Engineer: The target is UPF0047 protein MJ1081 from Methanocaldococcus jannaschii: MLVIKMLFKYQIKTNKREELVDITPYIISAISESKVKDGIAVIYVPHTTAGITINENADPSVKHDIINFLSHLIPKNWNFTHLEGNSDAHIKSSLVGCSQTIIIKDGKPLLGTWQGIFFAEFDGPRRREFYVKIIGDK

The starting minibinder is: GFTFSSKADYQRQMAELYREGDEEIDYMEDNGASDAEIAAVLQAFKNLFTEMWEDAKAQLGKKFLQ

A model of the two together, with the target as the first chain:
Amino acid sequence: MLVIKMLFKYQIKTNKREELVDITPYIISAISESKVKDGIAVIYVPHTTAGITINENADPSVKHDIINFLSHLIPKNWNFTHLEGNSDAHIKSSLVGCSQTIIIKDGKPLLGTWQGIFFAEFDGPRRREFYVKIIGDK
Amino acid sequence: GFTFSSKADYQRQMAELYREGDEEIDYMEDNGASDAEIAAVLQAFKNLFTEMWEDAKAQLGKKFLQ
Repeated sequence: MLVIKMLFKYQIKTNKREELVDITPYIISAISESKVKDGIAVIYVPHTTAGITINENADPSVKHDIINFLSHLIPKNWNFTHLEGNSDAHIKSSLVGCSQTIIIKDGKPLLGTWQGIFFAEFDGPRRREFYVKIIGDK
Repeated sequence: GFTFSSKADYQRQMAELYREGDEEIDYMEDNGASDAEIAAVLQAFKNLFTEMWEDAKAQLGKKFLQ
């Protein structure tokens, strides 16, 4: 049974049409402020053209390849019917997903050595927001 | 800086750096290093990854990014 619920809202500014922005520091800060030692955190993006992914946060080539290959696989210029012309961004958002759940252990996000938590921008530059909801064991 | 003869050489040197990082972090964890100490070392490795990638782009040009 969950005893403590904490909800944090953050705003970021993205600088490219498509990019992965490292938001791990925000999650670390939210967990620290919540005082939760063990539990879960849900990271949620309330945008239909952005997402959340957990992937390598070390070699920049990984982020480069993810963005470039998604753009190759789902090109902006295709016979889409959406009048805004950003259907590729909506599709990428659906494939990546708008939320991720992480485990909190010993007051920290339980991540592998090279993992980071990324805000995935597919239709920027924009001012964007995301939420971190923390649910502790205590 | 780093010197690369090819994209394959870049990949080989990056693989070595990953291995060194994994070993160093495992050693630190096994020997009770603090969270702050581990975070500093992780950041140092990330900086090296970034430097290698920028050097490879500069030395190998557009073919590196394709």

Analyst: Every structure and every effect on binding here is a computational prediction, not a measurement.

Engineer: The first candidate makes binder mutations Asp22Glu, Lys46Phe and Leu65Phe. The start has no reliable pose, so the old contacts are unknown. Does it attach better?

Analyst: No, it is predicted to attach about as before, so the start stays. Glu22 hydrogen-bonds to target Trp114, Phe46 meets target Asn57, Ala58 and Trp114, and Phe65 touches target His64, without evident benefit.

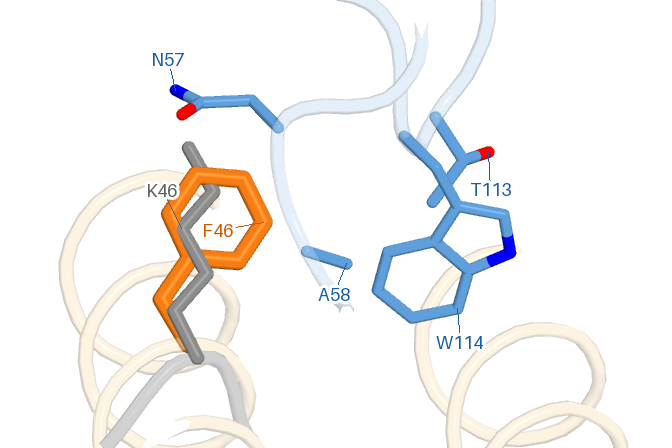
Lys46Phe near target Asn57, Ala58 and Trp114, with the old side chain gray, the new orange and target residues blue. Here and below, any dashes link polar atoms that lie close in one sampled model; only those that persist from model to model count as bonds in the text.

Engineer: Would Tyr18Val alone, in the start's first helix, disrupt binding?

Analyst: No, it greatly enhances predicted binding, giving the best design so far. Val18 rests against target Trp114. A compact hydrophobic side chain probably fits where tyrosine is too bulky.

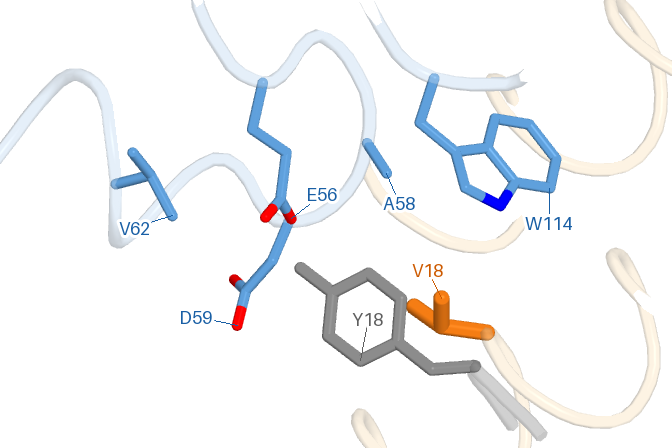
Tyr18Val beside target Ala58, Asp59 and Trp114.

Engineer: In that design, Met14 touches target Asp59, Asp35 forms a salt bridge with target Lys108, and Trp53 covers target Pro60, Ser61 and His64. Do Met14Asn, Asp35Trp and Trp53Ile together impair binding?

Analyst: Yes, modelled binding is severely impaired, and no reliable pose remains. Losing the charge pair and the broad aromatic surface could both matter, but no mutation is isolated.

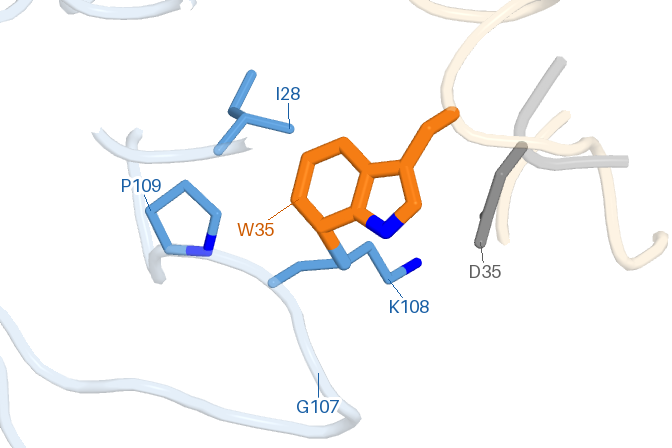
Asp35Trp near target Gly107, Lys108 and Pro109.

Engineer: Next come Ala8Lys and Val18Tyr. Ala8 has no stable contact, while Val18 meets target Trp114. Is the effect on affinity positive, negative or null?

Analyst: Strongly negative, by prediction. The pose becomes uncertain again. Given the earlier single mutation, restoring tyrosine is the likely cause.

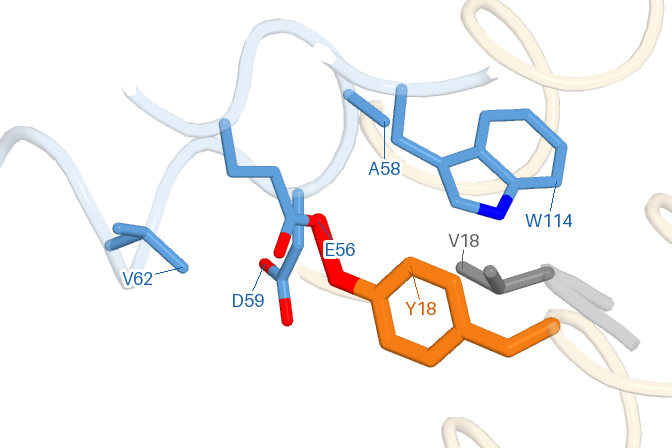
Val18Tyr beside target Ala58, Asp59 and Trp114.

Engineer: In the binder's second helix, Lys46 grazes target Asp22, Asn57 and Trp114, and Phe49 lies against target Ala58 and Trp114. After Lys46Ser and Phe49Trp, how well does it bind?

Analyst: Probably far less well, as modelled, with no dependable pose. Tryptophan may overfill the space phenylalanine occupies, though the serine could contribute.

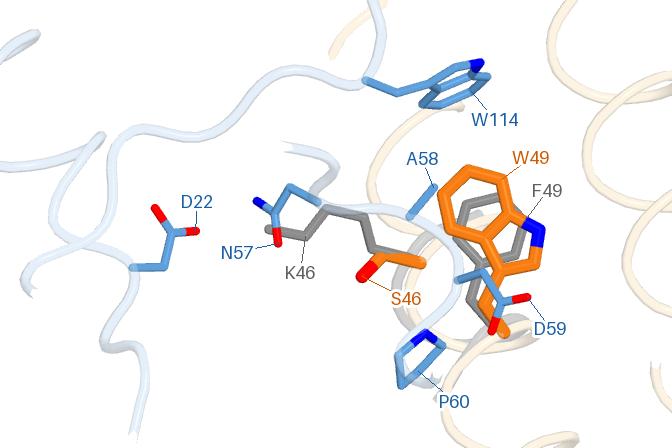
Phe49Trp and Lys46Ser with target Asn57, Ala58 and Trp114.

Engineer: I'm tempted to drop Phe49Tyr, a lone mutation at that same Ala58 and Trp114 contact. Would I miss a better binder?

Analyst: No, drop it; predicted binding declines sharply. Tyr49 keeps both partners, but binder Tyr10 loses target Asp59, and binder Asp22 and Phe45 lose target Trp114. Accommodating a hydroxyl in this nonpolar patch may shift the binder.

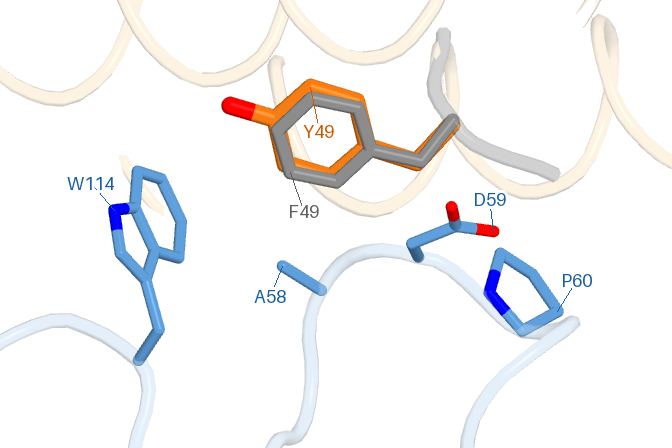
Phe49Tyr beside target Ala58, Pro60 and Trp114.

Engineer: Another candidate combines Ala8Lys, Val18His and Val41Ala. Of the old residues, only Val18 steadily touches the target, at Trp114. Does it attach better?

Analyst: No, it is expected to attach far less well. His18 hydrogen-bonds to target Glu56 and touches Asp59 and Trp114. Binder Lys46 and Phe49 gain contacts, but Tyr10 loses target Asp59 and Ile25 loses target Thr113. The larger, polar histidine may displace the first helix, although it is not tested alone.

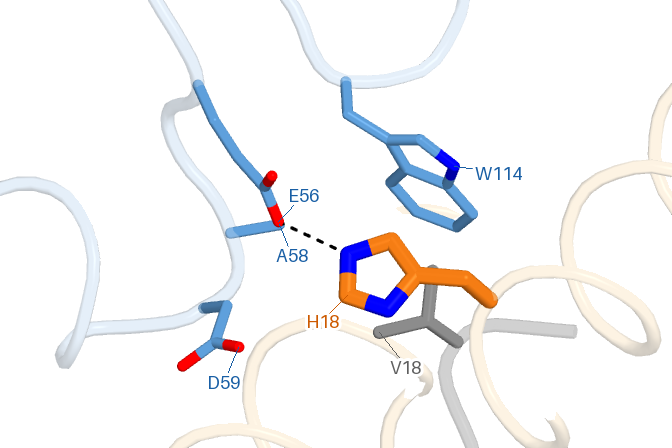
Val18His with target Glu56, Asp59 and Trp114.

Engineer: Binder Asp22 hydrogen-bonds to target Trp114, Lys46 only brushes the target, and loop residue Phe64 has no lasting contact. Would Asp22Glu, Lys46Arg and Phe64Leu disrupt binding?

Analyst: No, they enhance computed binding, making this the best design so far. Arg46 hydrogen-bonds to the backbone of target Asn57 and Thr113, while Glu22 just skims target Thr113 and Trp114. Binder Leu65 loses its backbone hydrogen bond to target His64. Arginine's reach may help, but the credit belongs to the set.

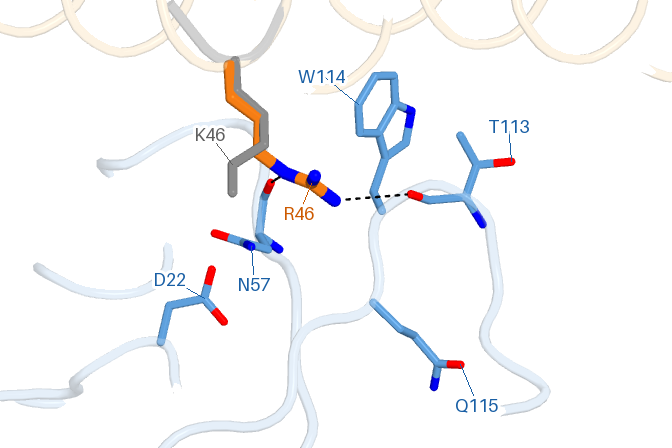
Lys46Arg near target Asn57, Thr113 and Trp114.

Engineer: Glu22Ser and Arg46Lys replace that glancing glutamate and backbone-bonded arginine. Is their effect on affinity positive, negative or null?

Analyst: Slightly positive in the prediction, so this becomes the best design so far. Ser22 hydrogen-bonds to target Trp114, while Lys46 hardly reaches target Asn57. A small hydroxyl may suit the tryptophan's edge well enough to offset the lost arginine bonds.

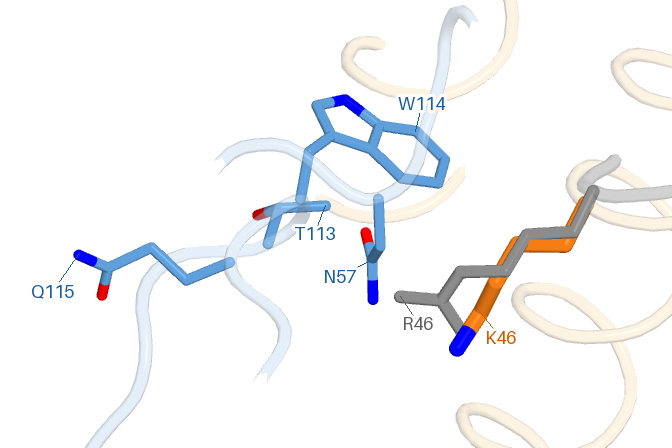
Arg46Lys near target Asn57, Thr113 and Trp114.

Engineer: Binder Tyr10, in the first helix, now hydrogen-bonds to target Asp59. Does Tyr10Trp impair binding?

Analyst: Yes, predicted binding is badly impaired, and the placement becomes unreliable. Tryptophan is bulkier and lacks the hydroxyl that probably anchors this position to the carboxylate.

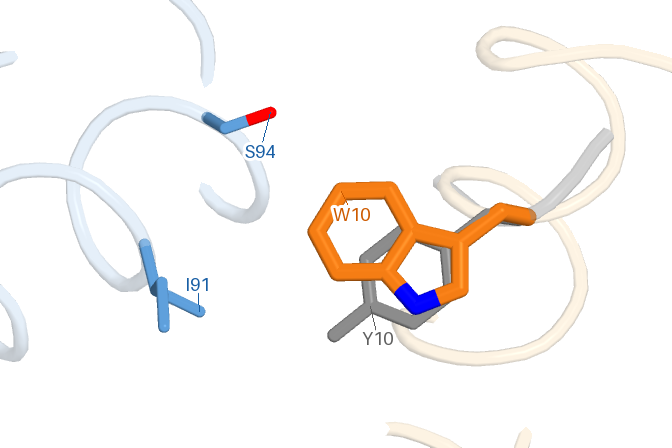
Tyr10Trp with target Ile91 and Ser94, the old binder laid onto the new pose.

Engineer: Ser22 bonds to target Trp114, while binder Arg19 and Leu64 lack steady contacts. After Arg19Glu, Ser22Asp and Leu64Phe, how well does it bind?

Analyst: Probably less well, as computed. Binder Asp22 keeps the hydrogen bond and the other two still lack steady contacts, but Val18 loses target Ala58. The contacts don't reveal which mutation is responsible.

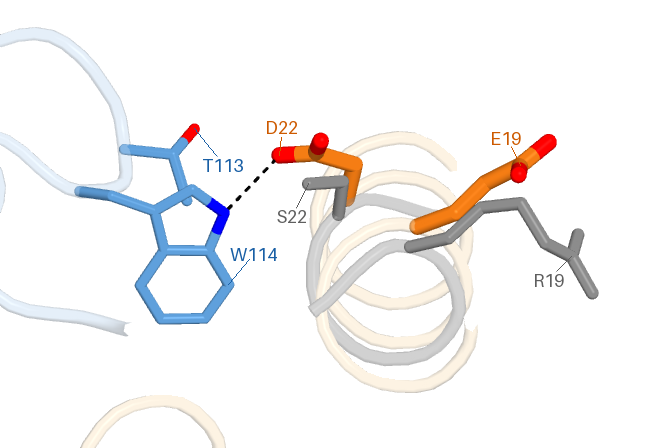
Ser22Asp and Arg19Glu with target Thr113 and Trp114.

Engineer: Leu65, in the binder's tail, leans on target His64. Would dropping Leu65Tyr mean missing a better binder?

Analyst: No, drop it; modelled binding declines. Tyr65 still meets His64, but binder Val18 loses target Ala58. The larger ring may nudge the pose.

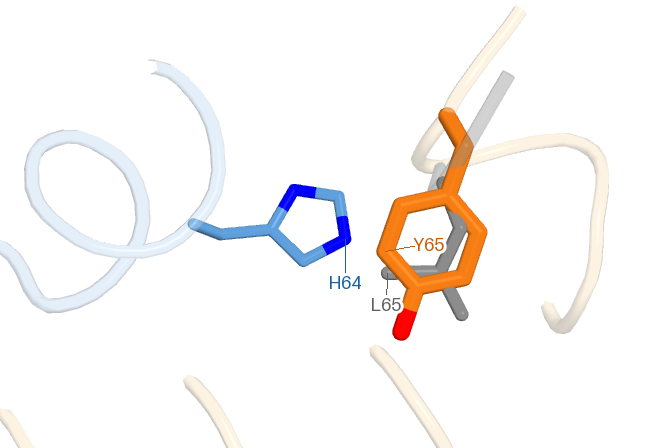
Leu65Tyr beside target His64.

Engineer: Val18 sits against target Ala58 and Trp114, and Leu64 has no regular partner. With Val18His and Leu64Phe, does the binder attach better?

Analyst: No, it is predicted to attach far less well. His18 again bonds to target Glu56. Binder Leu42, Lys46 and Phe49 gain contacts, while Asp35 loses its packing against target Lys108. Both histidine candidates carry other mutations, but they suggest that fit here matters more than an extra hydrogen bond.

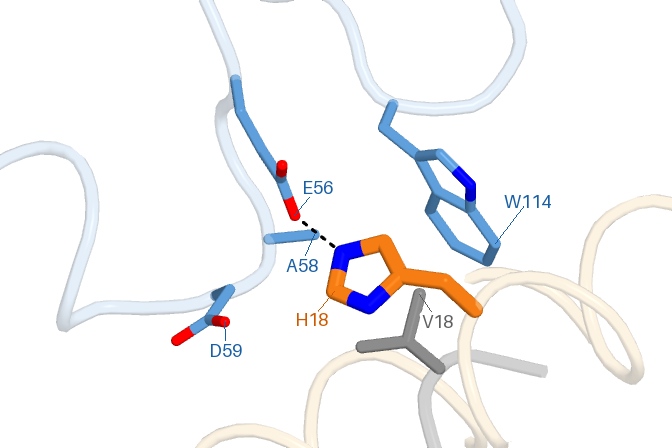
Val18His among target Glu56, Ala58, Asp59 and Trp114.

Engineer: Met14 rests on target Asp59, and Phe49 on target Ala58 and Trp114. Would Met14Arg with Phe49Ile disrupt binding?

Analyst: Yes, computed binding is heavily disrupted, leaving no trustworthy pose. Arginine might pair with aspartate in principle yet fit poorly here, and isoleucine lacks phenylalanine's flat ring. Either could be responsible.

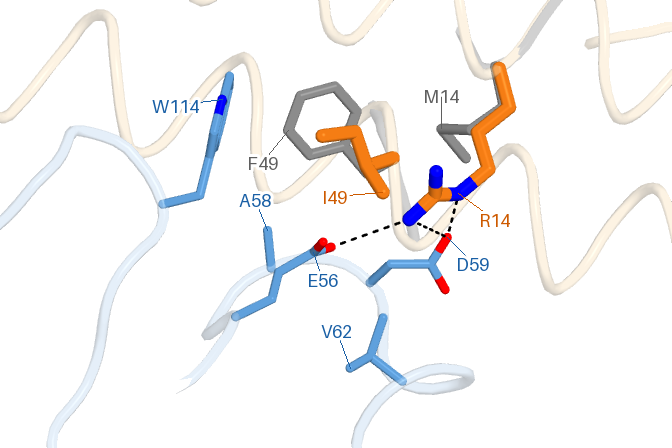
Phe49Ile and Met14Arg with target Ala58, Asp59 and Trp114, the old binder laid onto the new pose.

Engineer: Which design is best overall?

Analyst: The one carrying Tyr18Val, Asp22Ser and Phe64Leu, with Lys46 restored. It is predicted to bind far better than the start, with moderate confidence in its interface: GFTFSSKADYQRQMAELVREGSEEIDYMEDNGASDAEIAAVLQAFKNLFTEMWEDAKAQLGKKLLQ

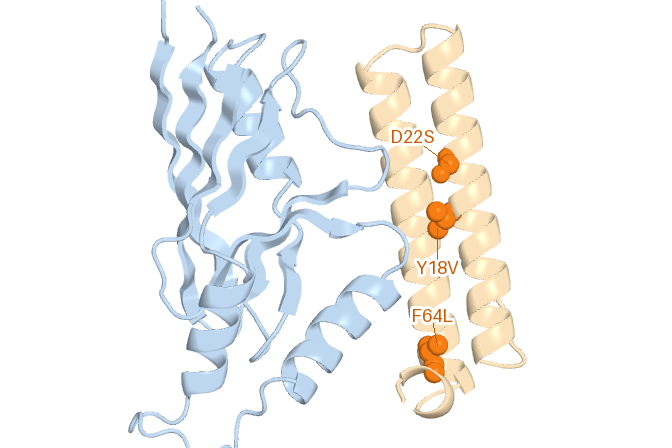
The final complex, with the target pale blue, the binder pale orange and side chains that differ from the start as orange spheres.

Engineer: What does this target want from a binder?

Analyst: The predictions favor a hydrophobic cluster around target Trp114, formed by binder Val18, Leu42, Phe45 and Phe49, with Ile25 on neighboring target Thr113. Single mutations support compact valine at 18, phenylalanine at 49, tyrosine at 10 for its hydrogen bond to target Asp59, and leucine at 65 against target His64.

Combined mutations give less certain support to small, polar Ser22 beside target Trp114, Met14 against target Asp59, acidic Asp35 opposite target Lys108, and broad Trp53 over target Pro60, Ser61 and His64. The predictions disfavor bulky or polar rings at 18, an added hydroxyl at 49, and larger side chains at 10 or 65.